The chemical problem with this bacterial DUF2958 domain-containing protein is that its site mixes aromatic and aliphatic side chains with charged groups and loop backbone. An antibody Fv has to cover the greasy parts without leaving polar groups buried and unpaired.

Target sequence: MSHLATPEFKKLFENYPFYSQEGNKDPVVVVKLFDTYGSATWYLTEYSEVENNAFGYVTGLSHDEWGYVSLTELESIMLAPQVPRIERDMYFESVKFSELKLKKAC

Starting Fv: VH: QVQLVESGGGVVRPGRSLRLSCAASGFTVSHYLMNWVRQAPGKGLEWVAYIIGPRGYKYYRDSVKGRFTISRDDSKNTLYLQMNSLRTEDTAVYYCARPYGHGPGPDGGGGPKAVWGLGTTVTVSS VL: DIVMTQSPLSLSVTPGEPASISCRSSQSLLNSFLGNPLDWYLQKPGHSPQLLIYLASRRASGVPDRFSGSGSGTEYTLKISRVEAEDVGVYYCMQTLQPPFTFGQGTKLEIK

Every structure here, and every gain, loss or tie, is computed rather than measured. Numbering runs sequentially along each chain, with no antibody scheme, and heavy and light refer to the binder. Each variant is built on and compared with the incumbent, the best design so far.

If the starting Fv takes heavy P99D, heavy G109R and light F101N, the complex is predicted to form less readily. Heavy Pro99 and light Phe101 both rest against target Tyr37, while heavy Gly109 has no consistent partner. The variant cannot be placed reliably, so its new contacts are unknown. Putting polar groups beside that ring plausibly hurts, but no single swap can be blamed.

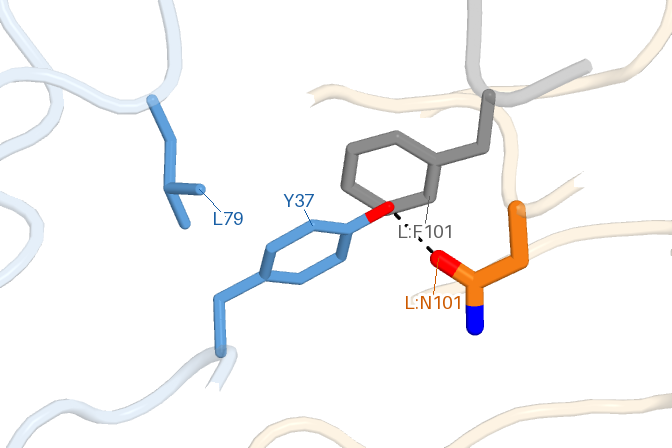
Light F101N near target Tyr37 and Leu79, with the old side chain gray, the new one orange and target residues blue. These views use one predicted model apiece and draw its polar contacts as dashes; only those that persist from model to model count as bonds in the text.

The variant with heavy G103P, heavy G105S and light L34G gives a predicted affinity loss. In the incumbent, heavy Gly103 grazes target Lys32 and Asp89, the heavy Gly105 backbone hydrogen-bonds to that aspartate, and light Leu34 lies against target Ile77 and Arg85. No dependable arrangement emerges afterward. Replacing the glycines may restrict CDR-H3, and removing the leucine may leave a gap.

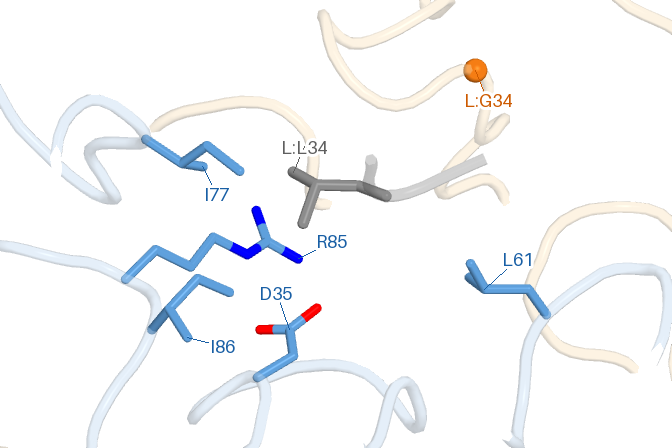
Light L34G, laid onto the incumbent's pose, near target Ile77 and Arg85.

Our calculations indicate that light R58N is neutral toward complex formation, so the incumbent stays. The CDR-L2 arginine contacts target Gly60 and Leu61 and hydrogen-bonds to the latter's backbone, whereas the shorter asparagine only just reaches Leu61. Those interactions apparently add little net benefit.

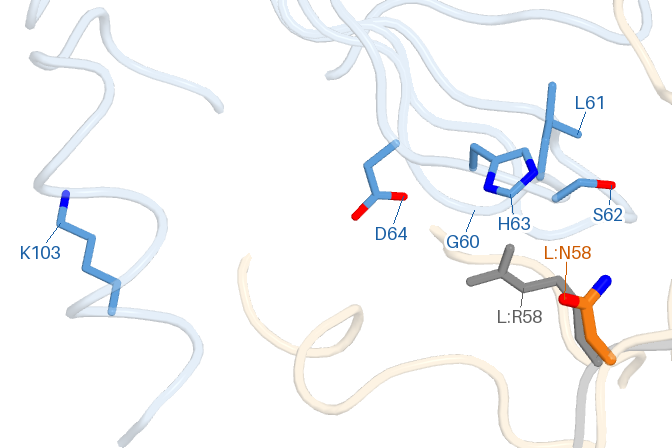
Light R58N beside the target stretch from Gly60 to Asp64.

With light F101W, the complex is expected to form about as readily, and the swap is not kept. The larger ring retains target Tyr37 and adds target Leu79. Heavy Leu33 also reaches that leucine and light Phe33 meets target Trp42, but heavy Asn35 loses its hydrogen bond to target Tyr37. The gains and the loss may cancel.

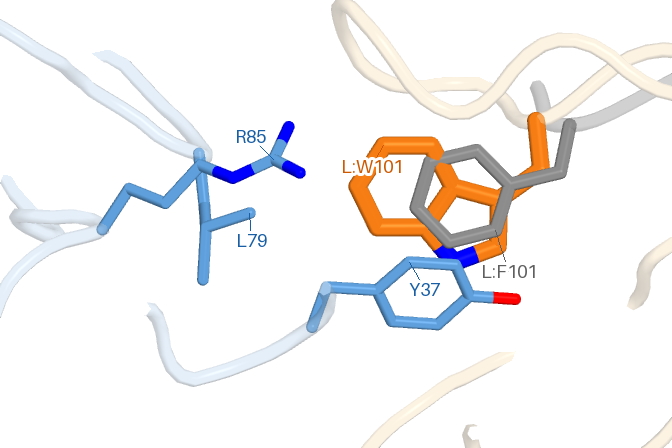
Light F101W among target Tyr37, Leu79 and Arg85.

Combining heavy Y50L, P99L and Y100E brings a loss in predicted affinity. Beforehand, heavy Tyr50 touches target Leu79, heavy Pro99 touches target Tyr37, and heavy Tyr100 covers target Gly38 and Ser39. The variant's position is uncertain. Losing aromatic surface, adding a charge and freeing the proline's backbone could each contribute.

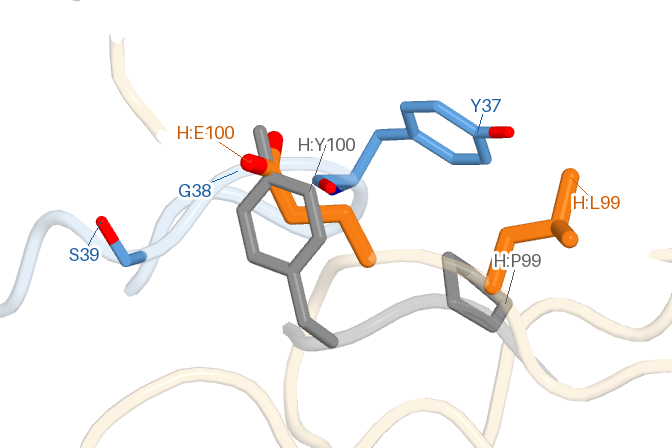
Heavy Y100E and P99L beside target Tyr37, Gly38 and Ser39.

Our calculations indicate that light L34G, R58N and T96I together disfavor complex formation. Besides the leucine and arginine contacts already described, this puts at risk light Thr96, which sits against target Tyr37 and bonds through its backbone to target Arg85. No trustworthy pose results. Since R58N alone is neutral, suspicion falls on the other swaps or the combination.

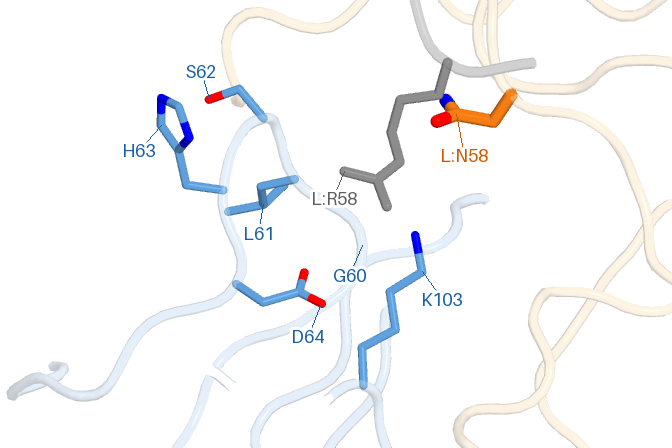
Light R58N near target Gly60, Leu61, Ser62 and His63.

If the binder takes heavy P99L, heavy H102T and light R58F, the modelled complex forms less readily. Heavy His102 nestles against target Phe34 and Ser39, hydrogen-bonding to target Thr41 and the Ser39 backbone. Threonine is probably too short to do all that. However, the contacts with target Tyr37 and Leu61 are also at stake, and the new geometry is unresolved.

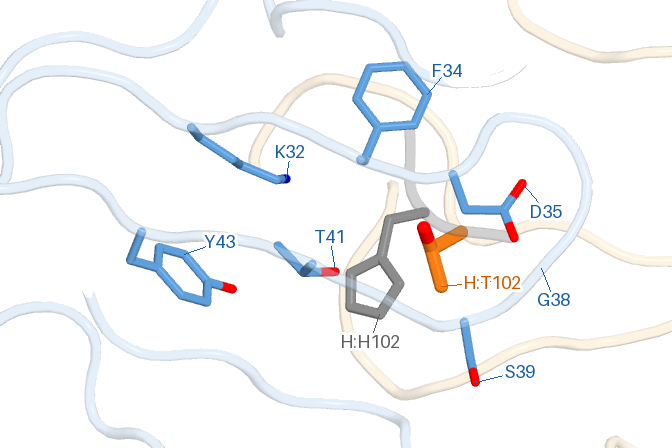
Heavy H102T near target Phe34, Ser39 and Thr41.

Variant light P99S gives a large predicted affinity gain and becomes the incumbent. The CDR-L3 proline simply leans on target Leu79, while serine hydrogen-bonds to that residue's backbone through both its own backbone and its hydroxyl. Proline has neither an amide hydrogen nor a hydroxyl, so better pairing with this target loop is the likely explanation. Elsewhere, heavy Arg55 gains a salt bridge to target Glu87 and heavy Tyr57 meets target Pro84. The gain comes despite losing the heavy Asn35 bond to target Tyr37 and the light Leu55 contact with target Leu61.

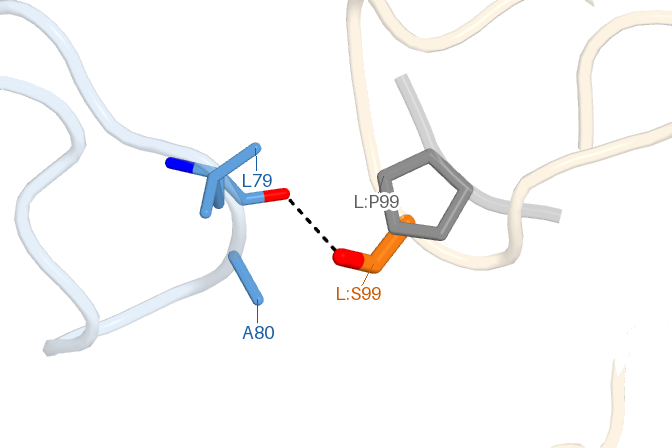
Light P99S beside target Leu79 and Ala80.

Our calculations rate heavy Y59F as neutral, and it is not carried forward. Either ring at this CDR-H2 position rests on target Ala80, suggesting that the hydroxyl is dispensable.

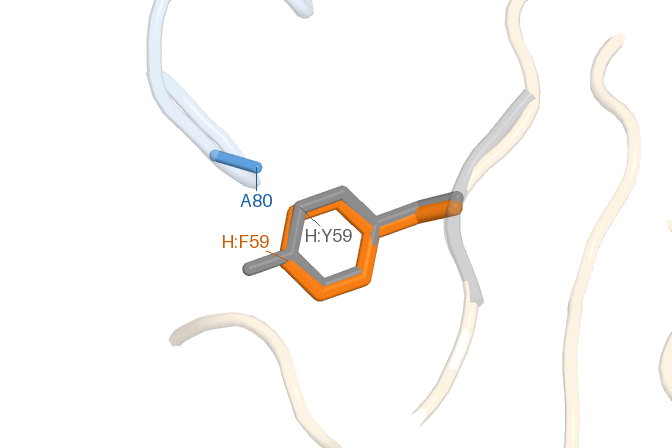
Heavy Y59F next to target Ala80.

With heavy Y50A, the complex is predicted to form less readily, so tyrosine stays. Its ring reaches from CDR-H2 to target Leu79 and Val83, while alanine makes no lasting contact. Heavy Pro104 also loses target Phe34 and Asp89, and heavy Gly105 loses its bond to that aspartate. The tyrosine may therefore both cover a hydrophobic patch and help position CDR-H3.

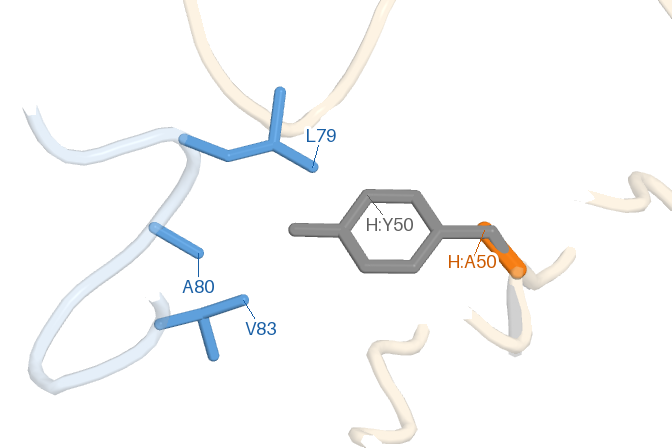
Heavy Y50A near target Leu79, Ala80 and Val83.

The variant with heavy I52V, heavy P106S and light F33L gains predicted affinity and takes over as incumbent. Heavy Val52 keeps target Thr36 and adds Leu79. Heavy Ser106 makes a backbone hydrogen bond to target Lys32, where proline had no stable contact. Light Leu33 holds target Val69, Glu73, Leu74 and Ile77 but gives up Trp42. Meanwhile, heavy His31 bonds to target Tyr91 and light Leu55 regains target Leu61. A less constrained CDR-H3 might help, but the credit cannot be divided among the swaps.

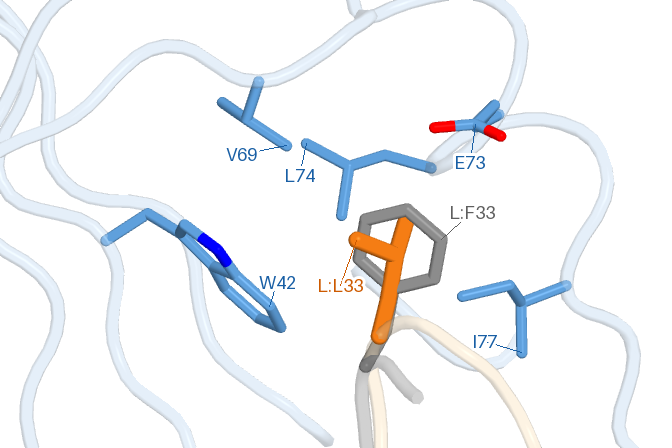
Light F33L among target Trp42, Val69, Glu73, Leu74 and Ile77.

Our calculations indicate that light P37L favors complex formation, so it joins the incumbent. The CDR-L1 proline hardly reaches target Arg85, whereas leucine settles against it, and light Leu34 picks up target Trp42. Arginine offers packing surface as well as charge, which a longer nonpolar side chain can probably exploit.

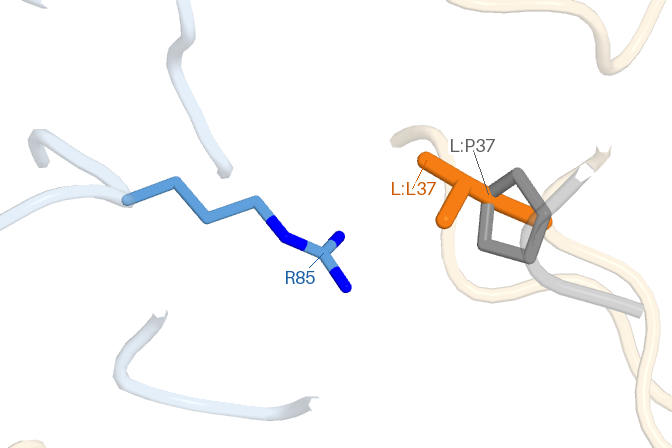
Light P37L beside target Arg85.

If the binder undergoes light L33A, the complex is expected to form about as readily, and leucine is retained. Close packing against target Val69, Glu73, Leu74 and Ile77 gives way to glancing contact with target Leu61, Glu73, Leu74 and Ile77. The contacts do not explain why this costs so little.

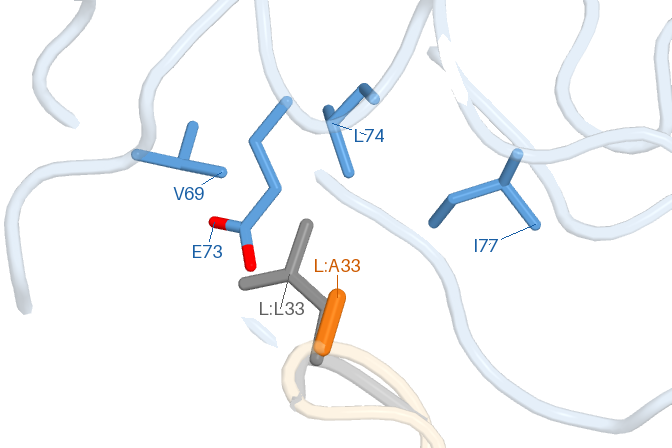
Light L33A near target Val69, Glu73, Leu74 and Ile77.

Variant light R58N, made on the current incumbent, shows predicted affinity parity and is not adopted. Arginine's packing and hydrogen bond at target Leu61 are replaced by a faint touch on target Ser62. As before, that bond appears expendable.

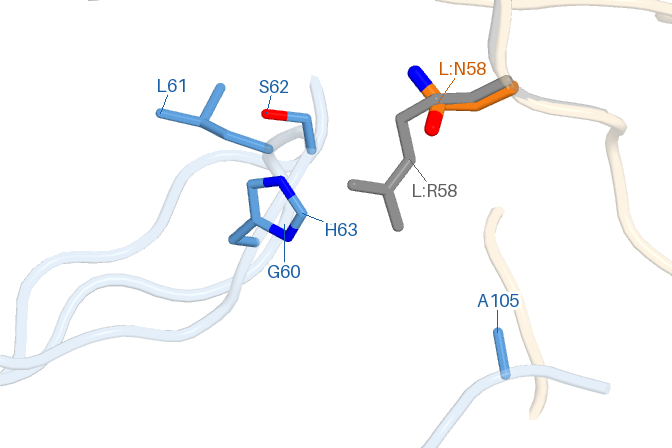
Light R58N near target Gly60, Leu61, Ser62, His63 and Ala105.

Our calculations find light Q98Y neutral toward complex formation, leaving the incumbent unchanged. The CDR-L3 glutamine only brushes target Leu79, while tyrosine spreads across target Met78, Leu79, Ala80 and Pro81. Why the added contact brings no benefit is unclear.

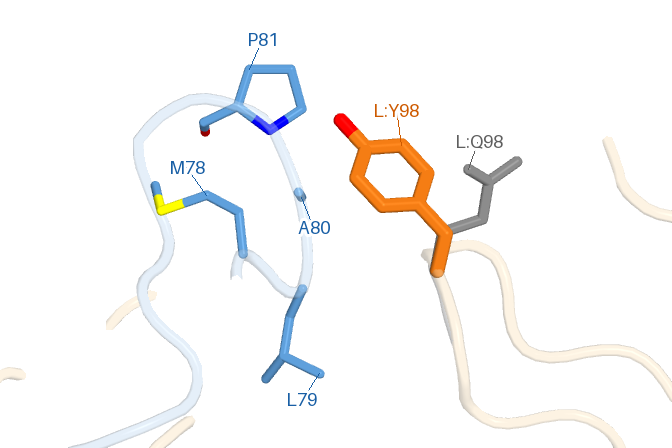
Light Q98Y along target Met78, Leu79, Ala80 and Pro81.

The best design overall carries heavy I52V and P106S with light F33L, P37L and P99S. It is predicted to bind far better than the start, and its interface is modelled with confidence.

Final Fv: VH: QVQLVESGGGVVRPGRSLRLSCAASGFTVSHYLMNWVRQAPGKGLEWVAYIVGPRGYKYYRDSVKGRFTISRDDSKNTLYLQMNSLRTEDTAVYYCARPYGHGPGSDGGGGPKAVWGLGTTVTVSS VL: DIVMTQSPLSLSVTPGEPASISCRSSQSLLNSLLGNLLDWYLQKPGHSPQLLIYLASRRASGVPDRFSGSGSGTEYTLKISRVEAEDVGVYYCMQTLQSPFTFGQGTKLEIK

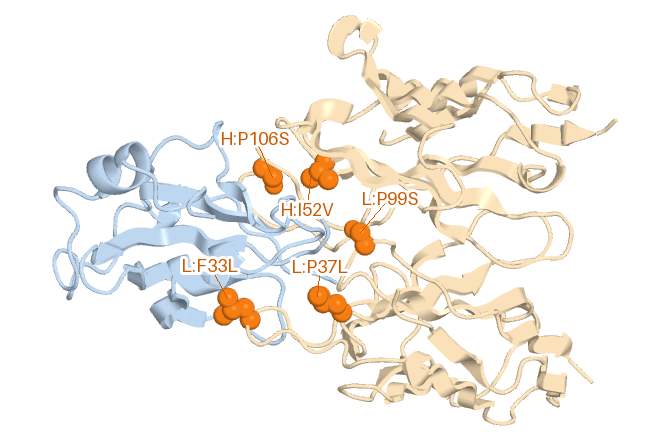
The whole final complex, with the target pale blue, the binder pale orange and side chains that differ from the start as orange spheres.

For this target, the predictions favor a small hydrogen-bonding residue, serine, at light 99 to pair with the target Leu79 backbone. They also favor leucine over proline at light 37 against target Arg85, and a large ring over alanine at heavy 50 against target Leu79. Single swaps support each of these, while heavy Val52, heavy Ser106 and light Leu33 are supported only as a set.

The modelled interface also surrounds target Tyr37 with heavy Leu33, Pro99 and Tyr100 and light Thr96 and Phe101, and pairs heavy Arg55 with target Glu87. On the weaker evidence of combined swaps, avoid adding charge around that tyrosine, stripping light Leu34, or replacing heavy His102, Gly103 and Gly105. Light 33, 58 and 98 tolerate the changes tried, and heavy 59 and light 101 accept another aromatic ring, but extra contact alone does not ensure higher predicted affinity.